Biochemist: The target is an ASCH domain-containing protein from Pseudomonadota.

Target sequence: MKQKSQRLAVVDRLFPFVLDGSKTSTIRWREQRVEPGVLTFFNLSDADQTVSVHVVKCTDMPLSEAAAYLGRAEEWPDDIMLDGMREHYPEIELSSVVQVIEFDPPAEQTRP

Starting nanobody, numbered sequentially: ELQLVESGGGLVQAGGSLTVSCAASGDISSYAGLGWSRQAPGKERELVAEITKGGYTNYADTVKGRFTISRDNAKNTLYLQMNSLKPEDTAMYYCAAFRLFPTGPRAVHWGQGTQVTVSG

Predicted complex (target, then binder):
């Protein structure tokens, strides 16, 4: 099997948080499977703007379990999770099985 | 508890400049960033600019090149320098502190707002 490069879009507003290392996970539904290793995010609004991260873990689970799994259960209640995910996936439900992708901060950050 | 207090709003003629400030008091270390939103009469509140904990910035398309967000960590103060002001920039400008949620940052603390009115 040929090794494919892993690329995922990130919305413009979230891209700076990947760059500064405060965003270290992403939750995807019915998108390409991601494996541990290098993942390149590109800014959805400017595809030439990219950042590569090292994916450490990919785990499938119901959306209802993702906040607790990431240690965010108190900050991310179900209604906020569902409302937020539906901005990108209008048909998603709390029972939907999502891919939780965990990654290290980018190694070579440049501060503005 | 975090408190955010805006100042510096006022009346300015089109083409002019104005700086608004936001003094933050309390512990900001748990927030992913700070930012400015605005709300004009009859319109929804919209993001204007934000700056992450690490110093990265993002701007609404309508203000890019005219507005600059910055922060002074020693003074715990957020700034928005507004240049080349237009009547459509007229709004109540709110300072906000953001926490990061799976699909985006969300404001979890707001200031009282400061009115910016651009005439002409």
């Amino acid at each position: 099997m040929k090794q494919k490069s892993q690329r995922l879009a990130v919305v413009d507003r979230l891209f700076p948080f990947v760059l500064d290392g405060s965003k270290t996970s992403t939750i995807r539904w019915r998108e390409q499977r991601v494996e541990p290793g290098v993942l390149t995010f590109f800014n959805l609004s400017d595809a030439d703007q990219t950042v590569s991260v090292h994916v450490v873990k990919c785990t499938d689970m119901p959306l209802s379990e993702a906040a607790a799994y990431l240690g965010r259960a108190e900050e991310w209640p179900d209604d906020i999770m569902l409302d937020g995910m539906r901005e990108h996936y209008p048909e998603i439900e709390l029972s939907s099985v999502v891919q939780v992708i965990e990654f290290d901060p980018p190694a070579e950050q440049t501060r503005p | 508890e975090l408190q955010l207090v805006e100042s510096g709003g006022g009346l300015v003629q089109a083409g002019g400049s104005l700086t608004v400030s936001c003094a933050a008091s309390g512990d900001i270390s748990s927030y992913a960033g700070l930012g400015w939103s605005r709300q004009a009469p009859g319109k929804e509140r919209e993001l204007v600019a934000e700056i992450t904990k690490g110093g990265y910035t993002n701007y609404a398309d309508t203000v890019k090149g005219r507005f600059t967000i910055s922060r002074d960590n020693a003074k715990n103060t957020l700034y928005l320098q507004m240049n080349s002001l237009k009547p459509e920039d007229t709004a109540m400008y709110y300072c906000a502190a953001f926490r990061l949620f799976p699909t985006g940052p969300r404001a979890v603390h707001w200031g009282q707002g400061t009115q910016v009115t651009v005439s002409g």

Structural biologist: The structures are predicted, and every verdict on binding is computed from them rather than measured.

Biochemist: What happens on changing binder leucine 100 to serine?

Structural biologist: This CDR3 leucine rests against target Phe17, Ser22 and Lys23, with a backbone hydrogen bond to Trp76. Predicted affinity falls sharply, and the variant cannot be placed reliably. Serine is probably too small and polar to replace that packing.

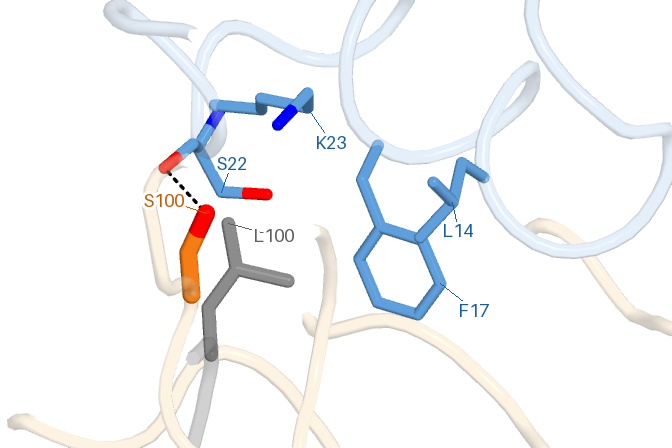
Leucine 100 to serine near target Phe17, Ser22 and Lys23, with the old side chain gray, the new orange and target residues blue. Only one of the repeated predictions is pictured each time, with dashes for its possible hydrogen bonds; some don't hold up in repeat predictions, and the text doesn't count them.

Biochemist: And tyrosine 56 to arginine, in CDR2?

Structural biologist: The tyrosine lies across target Pro16, Leu19 and Asp20. The substitution is expected to hurt. Arginine keeps only Pro16, and binder Thr52 loses its hydrogen bond to Asp20. A flat ring may cover this helix better than a flexible chain.

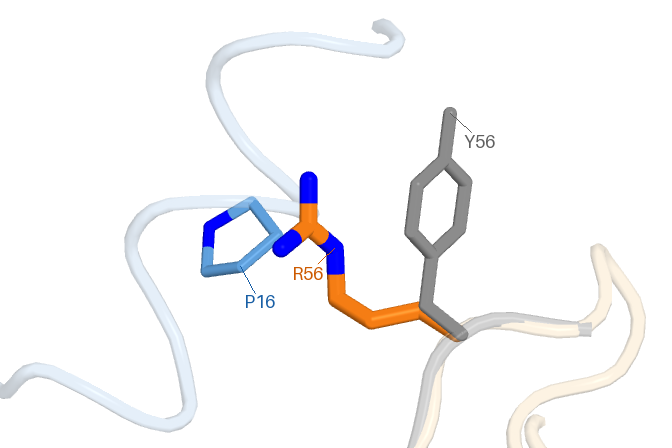
Tyrosine 56 to arginine beside target Pro16, with the old binder laid onto the new pose.

Biochemist: What about arginine 99 to lysine?

Structural biologist: This CDR3 arginine forms a salt bridge with target Glu75. Predicted affinity holds steady. Lysine hardly reaches the glutamate, suggesting that the bridge contributes little.

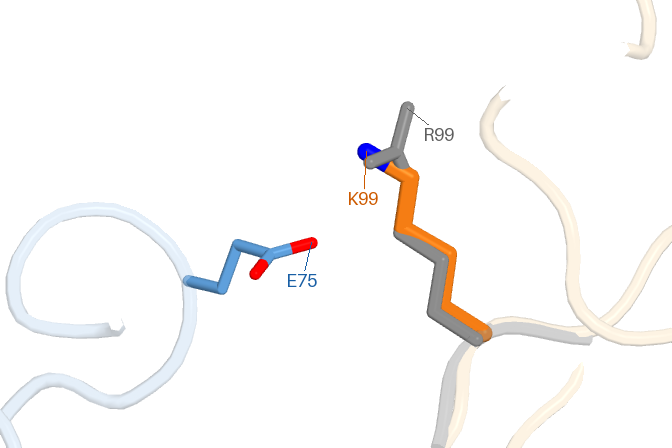
Arginine 99 to lysine near target Glu75.

Biochemist: And arginine 106 to leucine, further along CDR3?

Structural biologist: The arginine pairs with target Glu87. Little change in binding is expected. Leucine finds no lasting contact, so this salt bridge also looks dispensable.

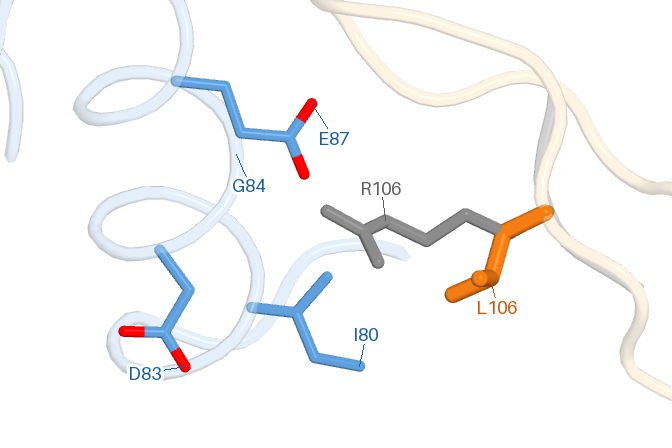
Arginine 106 to leucine near target Asp83 and Glu87.

Biochemist: How does tyrosine 56 to histidine fare?

Structural biologist: The template, still the starting design, has tyrosine against target Pro16, Leu19 and Asp20. Predicted affinity falls. Histidine retains only Pro16, and binder Gly54 loses its backbone hydrogen bond to Asp20. The smaller ring apparently spans too little of the patch.

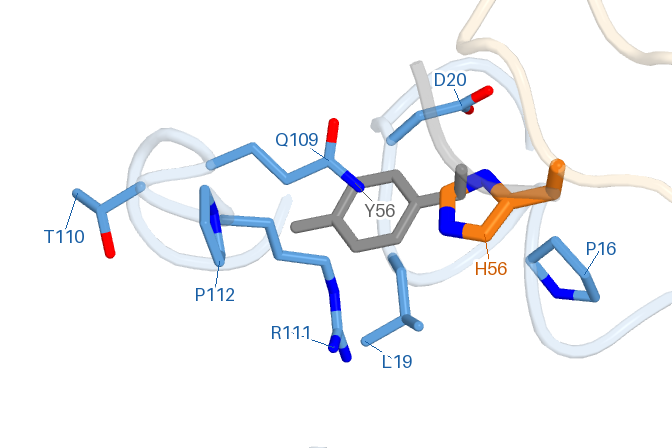
Tyrosine 56 to histidine near target Pro16, Leu19 and Asp20.

Biochemist: What about phenylalanine 98 to lysine, in CDR3?

Structural biologist: The phenylalanine only grazes target Arg13. Predicted affinity rises, and this variant becomes the template. The contacts don't explain it: lysine puts a like charge near Arg13, and binder Arg99 loses its salt bridge.

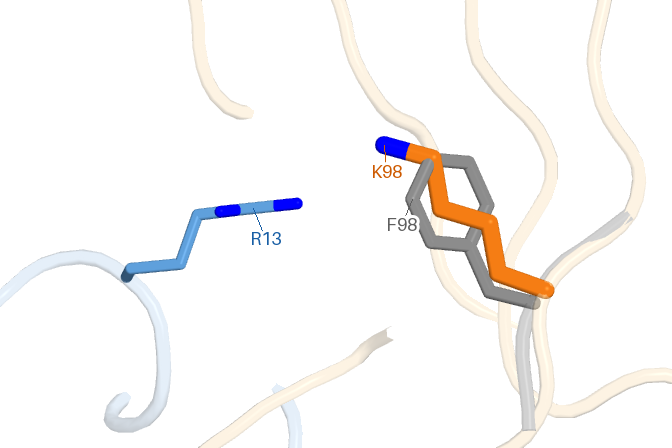
Phenylalanine 98 to lysine beside target Arg13.

Biochemist: And leucine 100 to isoleucine together with proline 105 to tyrosine?

Structural biologist: Both CDR3 residues touch target Phe17; the leucine also meets Ser22 and Lys23, and the proline Arg13. The pair is expected to hurt badly, and no reliable binding arrangement emerges. Altered branching or a bulky ring could spoil the fit, but their effects cannot be separated.

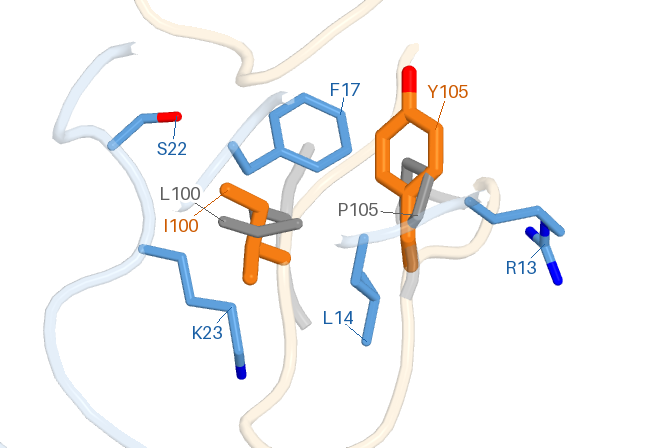
Leucine 100 to isoleucine and proline 105 to tyrosine around target Arg13, Phe17 and Lys23.

Biochemist: What does phenylalanine 101 to threonine do?

Structural biologist: This CDR3 ring leans on target Trp76 and Ile80. Predicted affinity stays about level. Threonine keeps Ile80, while binder Thr103 gains a hydrogen bond to the backbone of target Gly84. The ring seems optional, though the template keeps it.

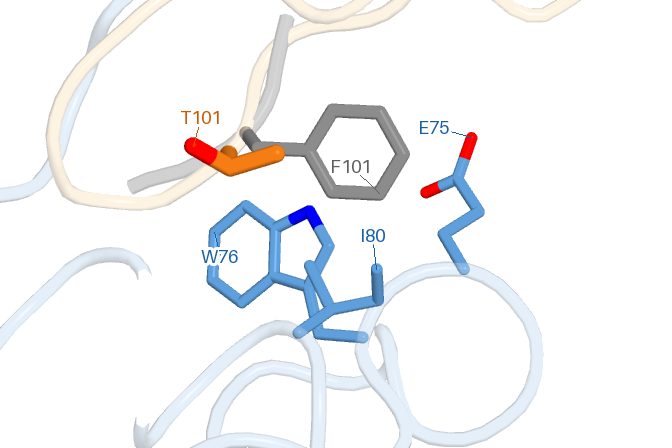
Phenylalanine 101 to threonine near target Trp76 and Ile80.

Biochemist: And threonine 52 to valine, in CDR2?

Structural biologist: Threonine contacts target Pro16 and Phe17 and hydrogen-bonds to Asp20. This substitution is expected to hurt. Valine keeps only Phe17, and nearby binder residues lose contacts too. Since the two side chains are similar in size, the missing hydroxyl is the likely cause.

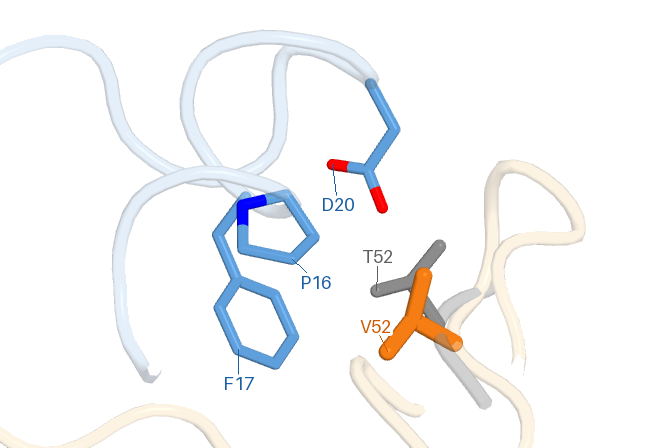
Threonine 52 to valine near target Pro16, Phe17 and Asp20.

Biochemist: How about phenylalanine 101 to tyrosine?

Structural biologist: That adds a hydroxyl to the ring touching target Trp76 and Ile80. Predicted affinity is essentially unchanged. Both contacts persist, consistent with a tolerant position.

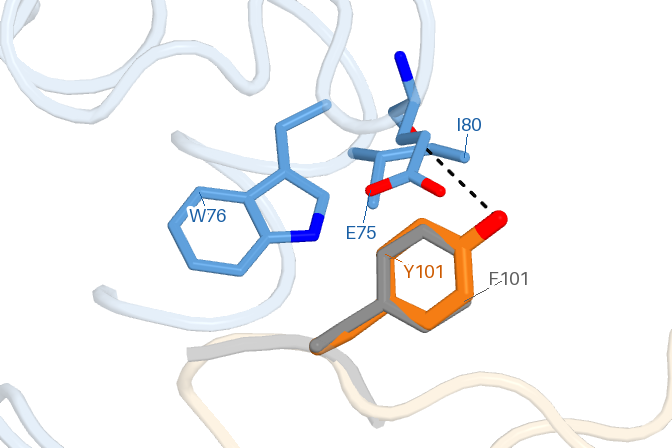
Phenylalanine 101 to tyrosine near target Trp76 and Ile80.

Biochemist: What does tyrosine 56 to histidine do in the template carrying Lys98?

Structural biologist: The tyrosine still covers target Pro16, Leu19 and Asp20. Here predicted affinity falls steeply. Histidine reaches Pro16 and Leu19 but misses Asp20. Every replacement here loses that contact, so it may matter, although it doesn't explain the larger drop.

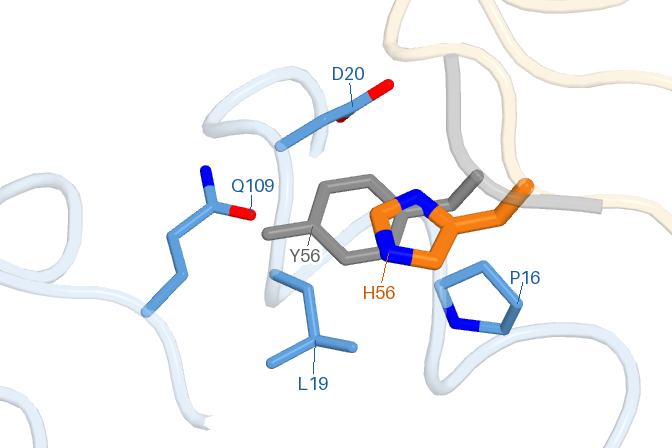
Tyrosine 56 to histidine beside target Pro16, Leu19, Asp20 and Gln109.

Biochemist: And asparagine 58 to serine with threonine 103 to serine?

Structural biologist: The CDR2 asparagine brushes target Asp12 and Arg13, while the CDR3 threonine sits against target Gly84 and Met85. Together the substitutions are expected to help, and both enter the template. Binder Ser58 makes no stable contact, and Ser103 keeps only target Gly84. That leaves the gain unexplained, and neither substitution can take sole credit.

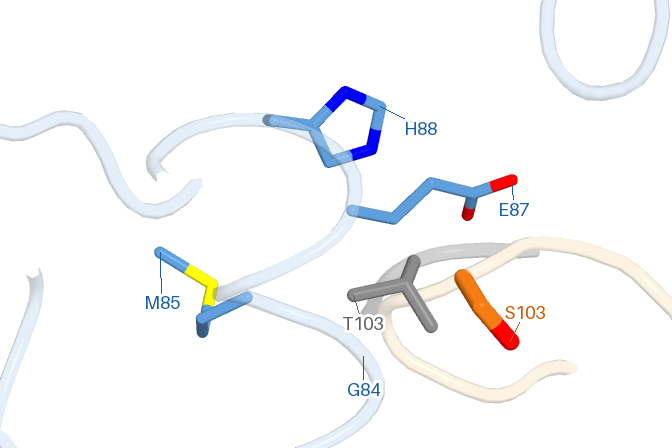
Threonine 103 to serine near target Gly84 and Met85.

Biochemist: What about glycine 33 to serine, in CDR1?

Structural biologist: Glycine scarcely meets target Phe17. Predicted affinity hardly moves, so the template stands. Serine does press against that ring, but binder Glu50 loses its contact there, and other small losses may also offset the gain.

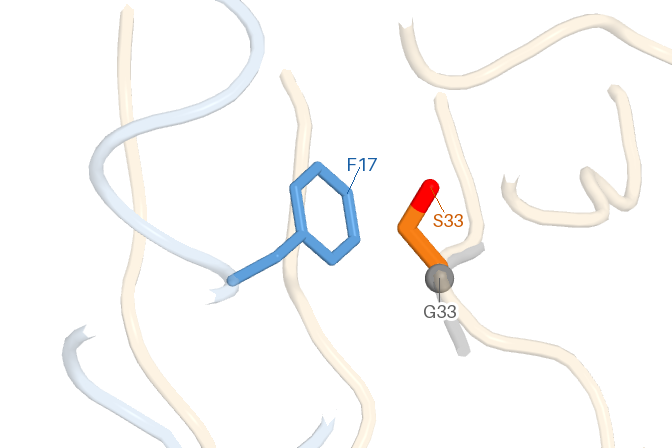
Glycine 33 to serine beside target Phe17.

Biochemist: And proline 105 to asparagine plus arginine 106 to asparagine?

Structural biologist: Proline nestles against target Arg13 and Phe17, with a backbone hydrogen bond to Arg13; the binder's arginine now pairs with target Asp83. Predicted affinity falls heavily, and the binder's placement becomes uncertain. Since position 106 tolerates leucine, losing proline is the likelier cause, though this variant doesn't isolate it.

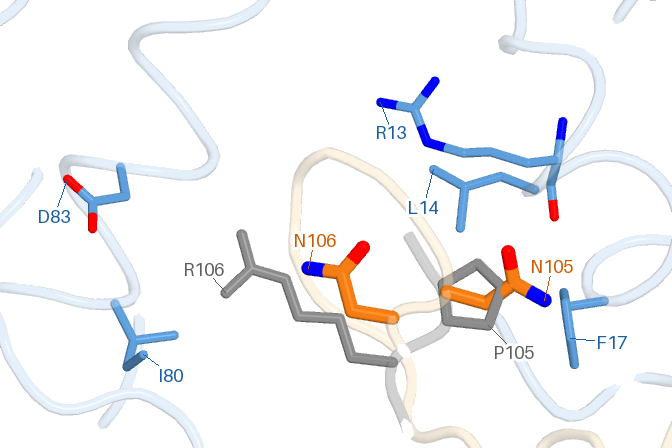
Proline 105 and arginine 106, each changed to asparagine, near target Arg13, Phe17 and Asp83.

Biochemist: How does alanine 32 to tyrosine fare?

Structural biologist: This CDR1 alanine touches target Phe17. The substitution is expected to hurt greatly. Tyrosine keeps Phe17 and adds target Ser22, so the contacts give no clear reason. Its bulk may strain a snug fit.

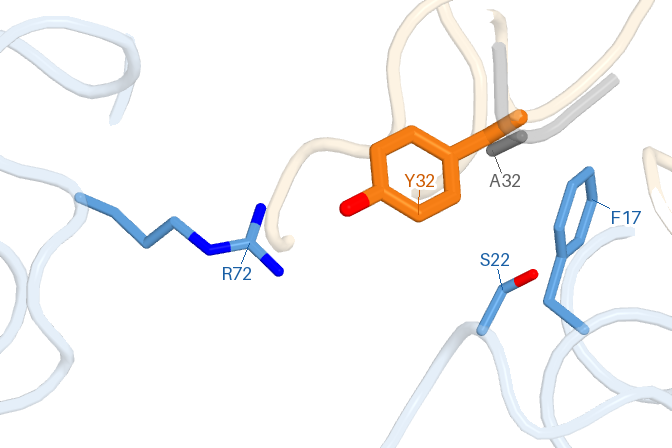
Alanine 32 to tyrosine near target Phe17, Ser22 and Arg72.

Biochemist: And lysine 53 to histidine, in CDR2?

Structural biologist: The lysine makes a backbone hydrogen bond to target Asp20. The swap is predicted to be neutral. Histidine preserves the bond, presumably because it doesn't depend on the binder's side chain.

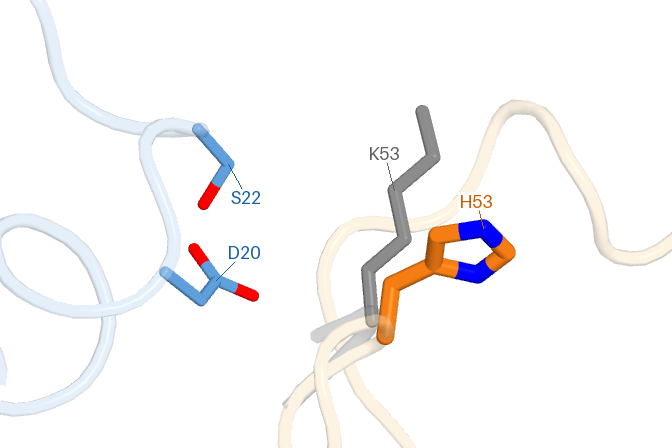
Lysine 53 to histidine near target Asp20 and Ser22.

Biochemist: What about proline 105 to glutamine alone?

Structural biologist: The template's proline still engages target Arg13 and Phe17. There is a large fall in predicted affinity. Glutamine keeps Phe17 but loses both the packing and the hydrogen bond with Arg13. Proline's rigid ring probably shapes CDR3 for this surface, which fits both double substitutions that remove it.

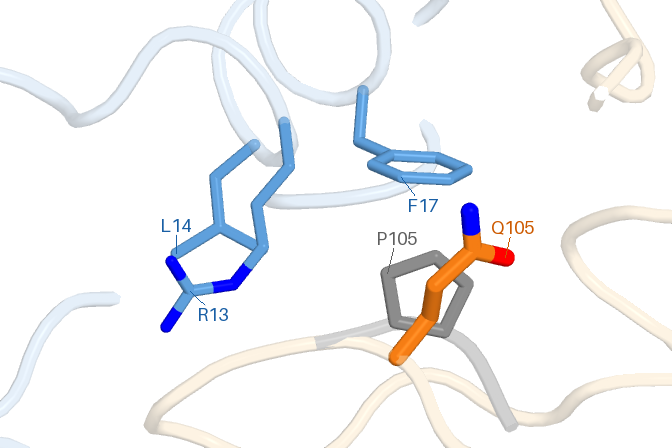
Proline 105 to glutamine near target Arg13, Leu14 and Phe17.

Biochemist: And serine 103 to glutamate?

Structural biologist: The serine touches only target Gly84. This is expected to help, and the variant becomes the template. Glutamate contacts target Gly84 and Glu87 and makes a backbone hydrogen bond to Arg13, while binder Pro102 gains contacts with target Met85 and His88. The loop may seat better between the helices, despite the like charge on Glu87.

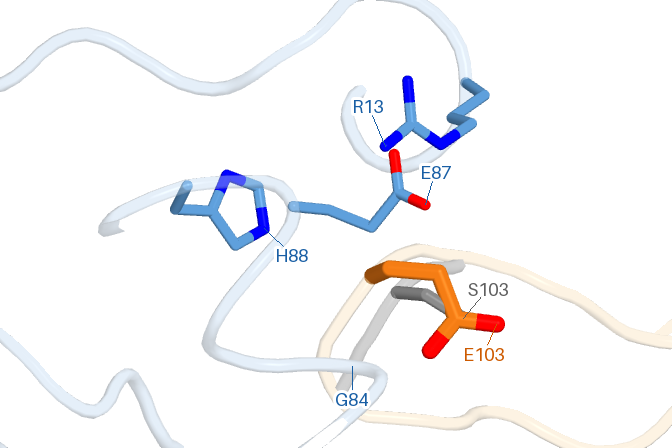
Serine 103 to glutamate near target Arg13, Gly84, Glu87 and His88.

Biochemist: Which design comes out best overall?

Structural biologist: The one combining asparagine 58 to serine, phenylalanine 98 to lysine and threonine 103 to glutamate, by way of serine. Its predicted affinity is far above the starting design's, and its interface is modelled with confidence.

Final sequence: ELQLVESGGGLVQAGGSLTVSCAASGDISSYAGLGWSRQAPGKERELVAEITKGGYTSYADTVKGRFTISRDNAKNTLYLQMNSLKPEDTAMYYCAAKRLFPEGPRAVHWGQGTQVTVSG

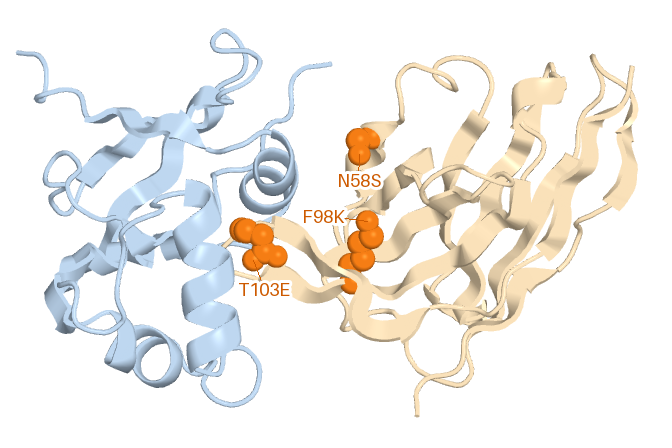
The final complex, with the target pale blue, the binder pale orange and side chains that differ from the start as orange spheres.

Biochemist: So what does this target want from a binder?

Structural biologist: The predictions favor close nonpolar packing around target Phe17, supplied by the binder's small Ala32, aliphatic Leu100 and rigid Pro105. Beside target Asp20, they favor the hydroxyl of binder Thr52 and the broad ring of Tyr56, supported by CDR2 backbone hydrogen bonds. Binder Pro102 and Glu103 cover the helix around target Gly84, though the proline's importance is untested. Lysine is preferred to phenylalanine at binder position 98, for unclear reasons.

Binder positions 33, 53, 99, 101 and 106 tolerate the single substitutions tried, even where salt bridges are lost. The predictions argue against bulk at 32, removing the hydroxyl at 52, arginine or histidine at 56, a small polar residue at 100, and replacing the proline at 105.